Interviewer: One glutamate on our target, a CdiI immunity protein domain-containing protein from Tatumella, draws hydrogen bonds from both CDR2 and CDR3 of a nanobody binder.

The target is: MKTFFPLIKNLMGAYLNQDYDYICETDSIEGAMDYYISDCPAGVLAELIDEFELFLSNYPDNPDKAFEEIFHPGIIITDIRAFFGVFTHKIIGAGKR

The starting nanobody is: EVQLVESGGGLVQPGRSLTLSCAASGFTVRDAGMGWYRQAPGKQRELVAAIEGIVLVLADSVKGRFTISRDNAKNSIYLQMNSLRPEDTALYYCARLPSRRLGVPEPYWGQGTQVTVSS

How should we read the comparisons?

Designer: Every structure here is a model and every binding outcome a prediction, with nothing measured. That glutamate is the target's Glu30; numbering runs sequentially along each chain, not by an antibody scheme. Each trial makes a change to the template, meaning the best design so far.

Interviewer: By your best estimate, does lysine in place of the binder's Pro107 strengthen, weaken or preserve binding?

Designer: It strengthens it, by this estimate, and the variant becomes the template. The CDR3 proline only grazes the target's Asp27, whereas lysine rests against it and forms a salt bridge. A long, positive side chain probably suits this acidic loop position.

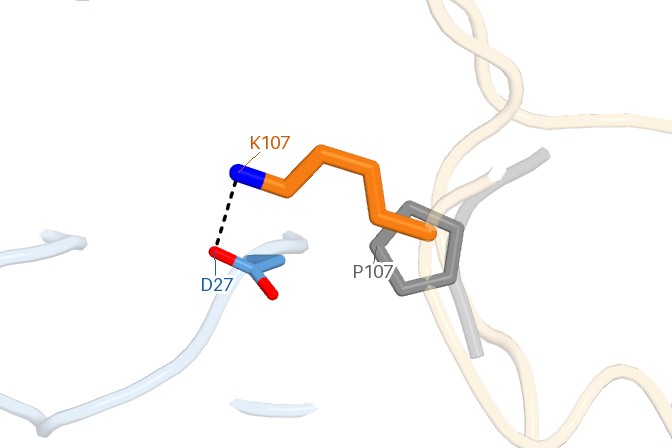
Lysine (orange) in place of the binder's Pro107 (gray), with the target's Asp27 in blue. Dashes in these pictures mark polar contacts in a single prediction; the text counts only contacts that most of the models share.

Interviewer: How does valine in place of the binder's Leu56 affect the bound state?

Designer: It is predicted to be greatly destabilised, so leucine stays. This CDR2 leucine lies against the target's Ile76, and their backbones share a hydrogen bond. Valine yields no reliable model of the complex. It is shorter and branches closer to the backbone, which may disturb that pairing.

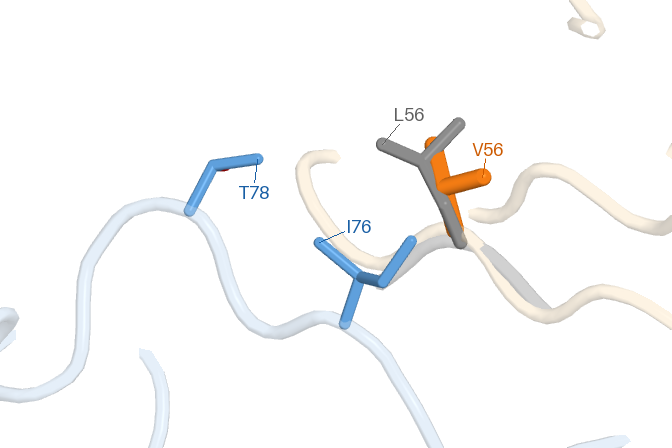
Valine in place of the binder's Leu56, overlaid on the template's pose, with target residues Ile76 and Thr78.

Interviewer: Would lysine in place of the binder's Glu52 improve on the template?

Designer: No, the prediction is a large setback. This CDR2 glutamate touches the target's Ser28 and Ile29 and hydrogen-bonds to the backbone of Ile29 and Glu30. It also sits near Glu30's negative charge, so a reversal looks attractive, yet the lysine variant cannot be placed with confidence. Those backbone bonds probably need an acceptor, which lysine's side chain lacks.

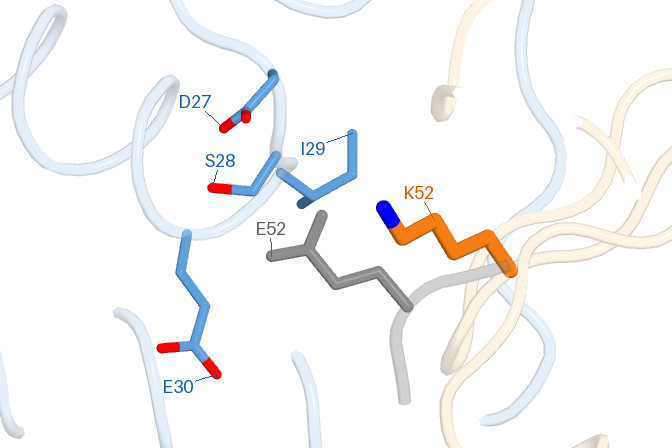
Lysine in place of the binder's Glu52, with target residues Asp27, Ser28, Ile29 and Glu30.

Interviewer: Characterise the outcome of isoleucine in place of the binder's Leu56.

Designer: Impaired binding is predicted, and the template stands. Isoleucine keeps both the backbone bond and the packing with the target's Ile76, so the contacts don't explain the loss. Like valine, it branches at the beta carbon, which may fit less comfortably here.

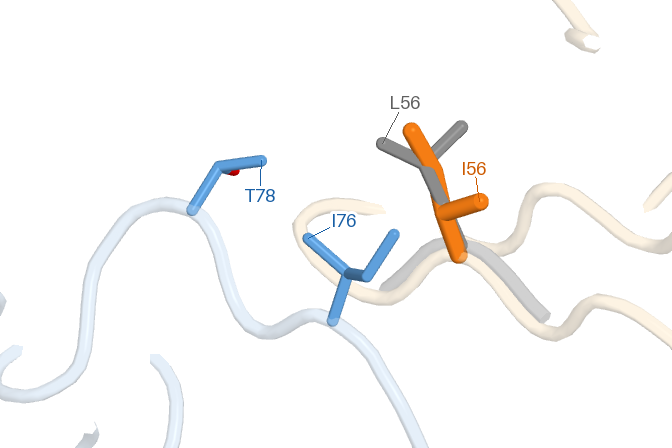
Isoleucine in place of the binder's Leu56, with target residues Ile76 and Thr78.

Interviewer: Does glutamate in place of the binder's Pro98 improve recognition of the target?

Designer: No, predicted recognition worsens, so proline remains. This CDR3 proline leans on the target's Asp27, and its backbone bonds to Ser28. Glutamate's backbone bonds to the target's Thr26 and Asp27 instead, and binder Leu97 gains contact with Asp27. However, the binder's Leu47, Val57 and Ser99 lose contact with the target's Tyr20, Ile29 and Glu30, respectively. Proline's rigidity may hold the loop in a shape that suits the wider interface.

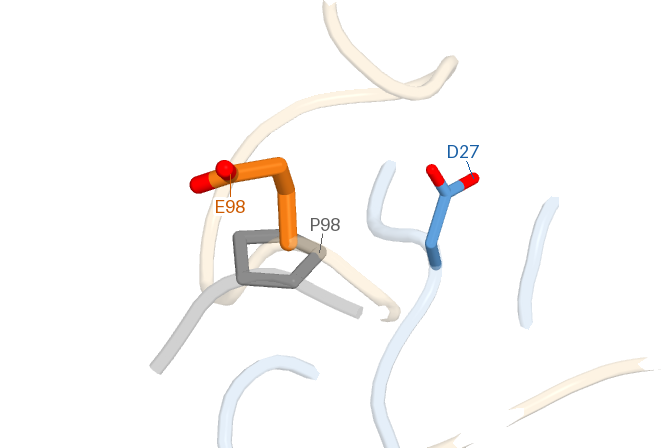
Glutamate in place of the binder's Pro98, with target residue Asp27.

Interviewer: Would you expect valine in place of the binder's Ile54 to strengthen, weaken or preserve binding?

Designer: To strengthen it greatly, by this prediction, and valine joins Lys107 in the template. Both versions of this CDR2 residue bond through their backbone to the target's Thr78 and touch Asp79 and Phe83. Valine also meets the target's Ala82, though that contact doesn't persist, while binder Val57 loses touch with target Ile29. The smaller side chain may seat more easily, but the contacts hardly explain so large a gain.

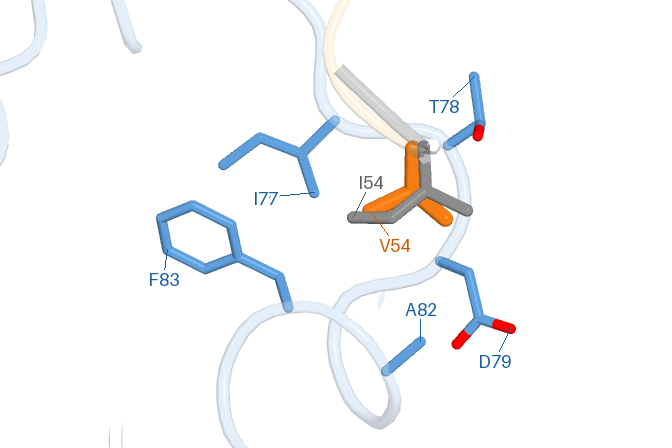
Valine in place of the binder's Ile54, with target residues Ile77, Thr78, Asp79, Ala82 and Phe83.

Interviewer: What is the impact of isoleucine in place of the binder's Val55 on the bound state?

Designer: The modelled bound state is severely destabilised, and valine stays. This CDR2 valine nestles among the target's hydrophobic Ile29, Ile75 and Phe83. With isoleucine, no trustworthy arrangement emerges. My inference is that the space is too snug for an extra carbon.

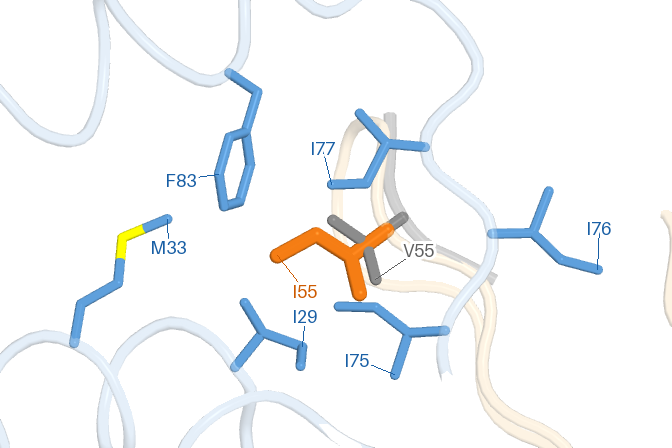
Isoleucine in place of the binder's Val55, overlaid on the template's pose, with target residues including Ile29, Ile75 and Phe83.

Interviewer: Would switching to tyrosine in place of the binder's Leu97 give us a better design?

Designer: Yes, a predicted improvement, and it is carried forward. In the template, this CDR3 leucine only brushes the target's Asp27, whereas tyrosine lies against both Asp27 and Ser28. Its broad ring probably covers more of that loop, with a hydroxyl that tolerates the polar surroundings.

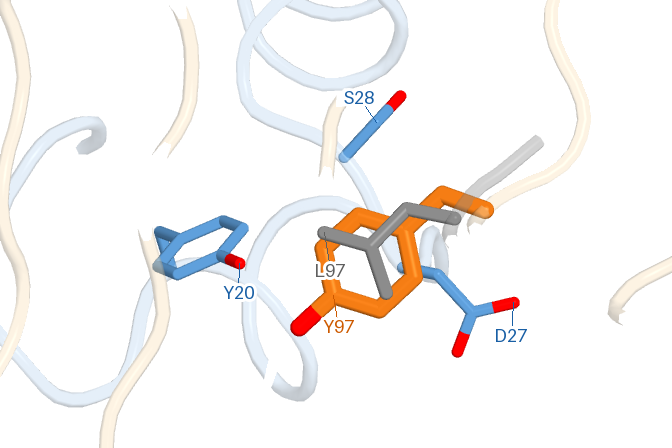
Tyrosine in place of the binder's Leu97, with target residues Tyr20, Asp27 and Ser28.

Interviewer: Describe the outcome of threonine in place of the binder's Val57.

Designer: Computed binding is impaired, so we keep valine. This CDR2 valine contacts the target's Gln18, Tyr20 and Ile75; threonine retains only Tyr20. In the binder's framework, Asp60 stops packing against target Gln18, and Lys63 loses a hydrogen bond to the backbone of target Gly74. Threonine has nearly valine's shape, so the likely problem is a hydroxyl where a methyl is preferred.

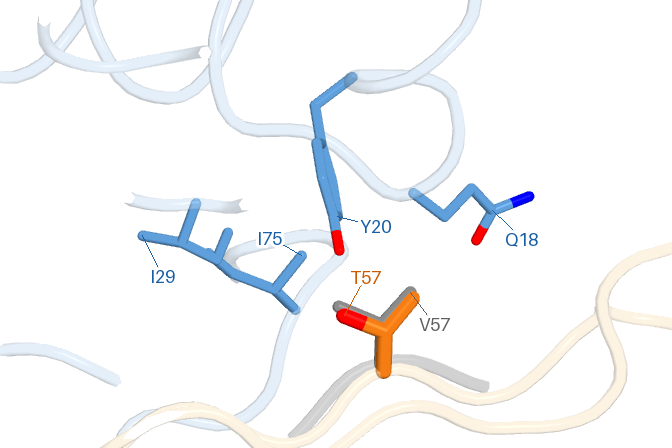
Threonine in place of the binder's Val57, with target residues Gln18, Tyr20, Ile29 and Ile75.

Interviewer: Is the target better recognised with phenylalanine in place of the binder's Leu56?

Designer: No, recognition is predicted to worsen sharply. The template's leucine pairs backbones with the target's Ile76 and now touches Thr78 as well. Phenylalanine leaves the binder's position uncertain. Its ring may be too bulky, and together with valine and isoleucine it suggests that being hydrophobic isn't enough here without leucine's shape.

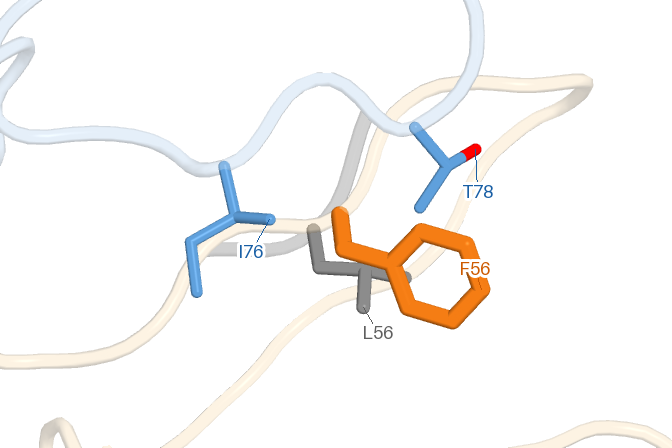
Phenylalanine in place of the binder's Leu56, with target residues Ile76 and Thr78.

Interviewer: What is your estimate for alanine in place of the binder's Val54: stronger, weaker or preserved binding?

Designer: Much weaker, by this estimate, so valine remains. Alanine keeps the backbone bonds to the target's Thr78 and the contact with Asp79, but no longer reaches Phe83. Binder Pro98 also comes away from target Asp27. Valine seems to be the best size of those tried, smaller than isoleucine yet long enough to meet the aromatic ring.

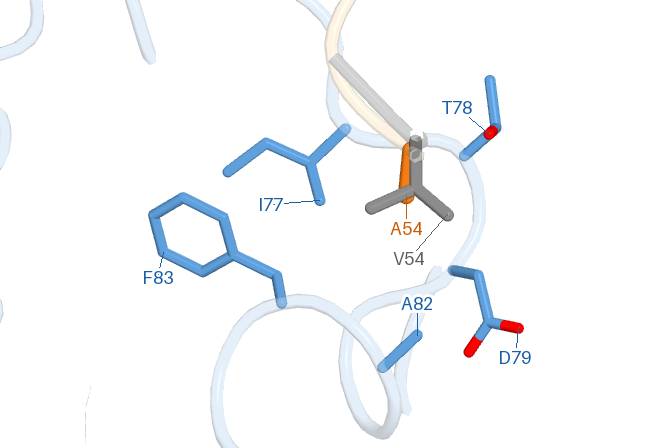
Alanine in place of the binder's Val54, with target residues Ile77, Thr78, Asp79, Ala82 and Phe83.

Interviewer: How would you characterise the bound state with lysine in place of the binder's Tyr97?

Designer: Strongly destabilised in the prediction, so tyrosine stays. Lysine trades the packing against the target's Asp27 and Ser28 for a hydrogen bond to Tyr20, and binder Asp60 loses its packing against target Gln18. No salt bridge to Asp27 forms from here, so covering the loop apparently matters more than charge.

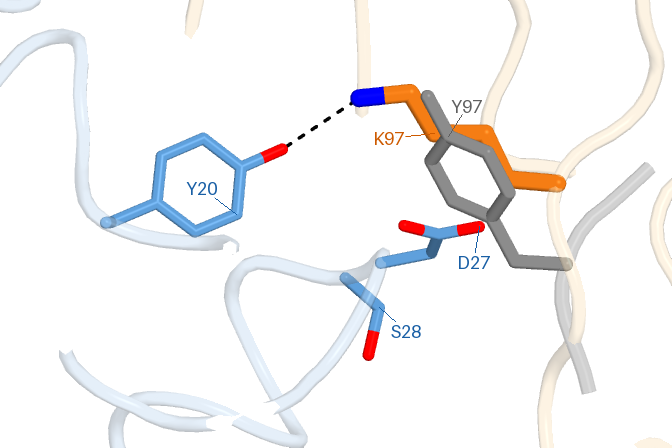
Lysine in place of the binder's Tyr97, with target residues Tyr20, Asp27 and Ser28.

Interviewer: Would alanine in place of the binder's Glu52 be a step up from the template?

Designer: No, a major predicted setback. Alanine removes the like charge beside the target's Glu30, but also the carboxylate that bonds to the backbone of Ile29 and Glu30, and no dependable complex results. Those bonds appear to be worth more than any repulsion costs.

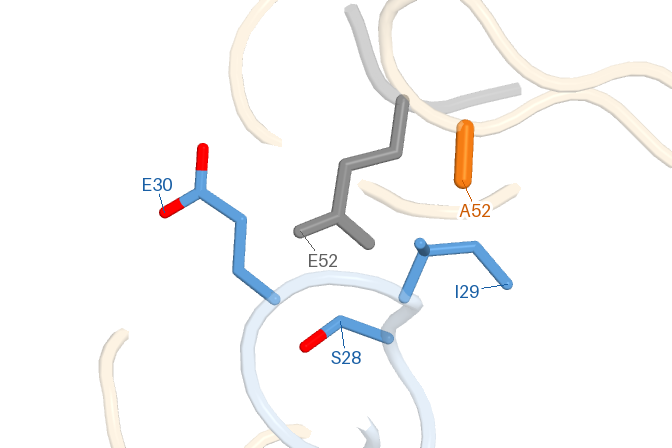
Alanine in place of the binder's Glu52, with target residues Ser28, Ile29 and Glu30.

Interviewer: Characterise binding with isoleucine in place of the binder's Glu52.

Designer: Heavily impaired, according to the prediction, and the template is unchanged. Isoleucine could in principle replace glutamate's packing against the target's Ser28 and Ile29, but the model finds no convincing placement. Bulk presumably cannot substitute for side-chain hydrogen bonds.

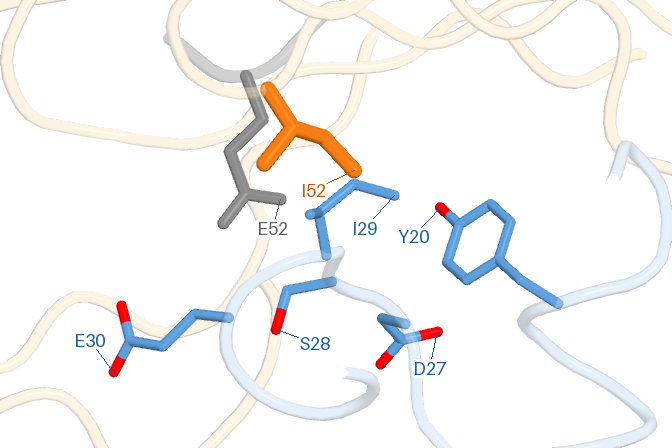
Isoleucine in place of the binder's Glu52, overlaid on the template's pose, with target residues Tyr20, Asp27, Ser28, Ile29 and Glu30.

Interviewer: Does aspartate in place of the binder's Glu52 confer better recognition?

Designer: No, predicted recognition is far worse, so glutamate stays. Aspartate still bonds to the backbone of the target's Ile29 and Glu30 and touches Ile29. It even avoids the close approach to Glu30's charge, but it loses contact with Ser28. That only partly explains the drop; the shorter side chain may make the same bonds with poorer geometry. This position seems to need both the carboxylate and its reach.

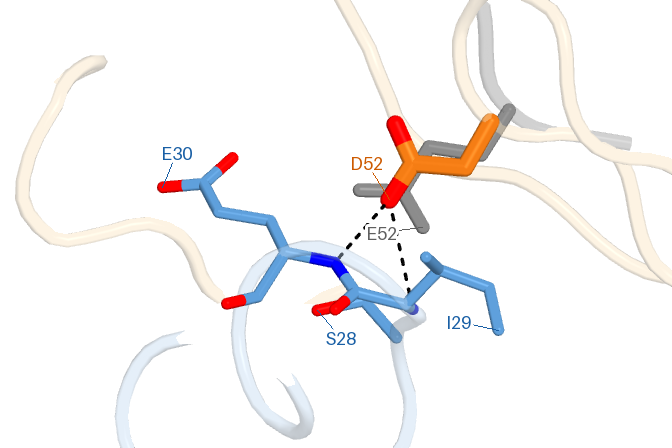
Aspartate in place of the binder's Glu52, with target residues Ser28, Ile29 and Glu30.

Interviewer: Does tyrosine in place of the binder's Ser99 strengthen, weaken or preserve binding, as best you can estimate?

Designer: It weakens it greatly, by this prediction, and serine is kept. This CDR3 serine hydrogen-bonds to the target's Glu30, while tyrosine makes no consistent contact with the target. Both have a hydroxyl, but tyrosine probably holds it too far from the backbone to serve.

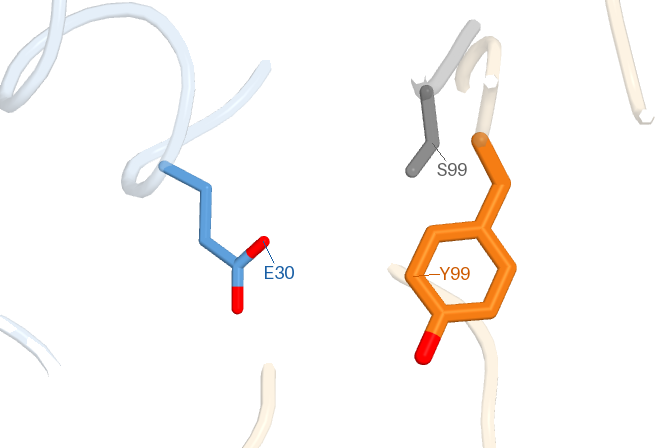
Tyrosine in place of the binder's Ser99, with target residue Glu30.

Interviewer: Which design ranks highest overall?

Designer: The one combining valine in place of Ile54, tyrosine in place of Leu97 and lysine in place of Pro107. It is predicted to bind far better than the start, and its interface is modelled with confidence.

Its sequence is: EVQLVESGGGLVQPGRSLTLSCAASGFTVRDAGMGWYRQAPGKQRELVAAIEGVVLVLADSVKGRFTISRDNAKNSIYLQMNSLRPEDTALYYCARYPSRRLGVPEKYWGQGTQVTVSS

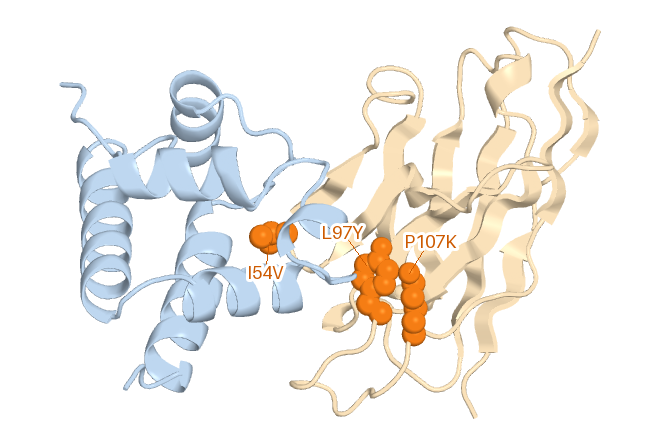
The whole final complex, with the target pale blue, the binder pale orange and the changed side chains Val54, Tyr97 and Lys107 as orange spheres.

Interviewer: So what does this target want from a binder?

Designer: The predictions favor a CDR2 that pairs its backbone with the target's Ile76 and Thr78 and presents closely sized hydrophobic side chains: valine at 54, 55 and 57, and leucine at 56. Beside them, the binder's framework residues Asp60 and Lys63 bond to the target's Gln18 and Gly74, though no trial changes them.

Around the target's Glu30, they favor the binder's Glu52 reaching the backbone and a small hydrogen-bonding Ser99, accompanied by backbone bonds from Arg100 and Arg101 and a salt bridge from Arg101. At the target's Asp27, they favor a broad ring at binder position 97, proline at 98 and a positive charge at 107.

They argue against resizing or reshaping those CDR2 hydrophobic residues, adding polarity at 57, putting lysine at 97, glutamate at 98 or a large ring at 99, and replacing Glu52 merely because it sits near a like charge.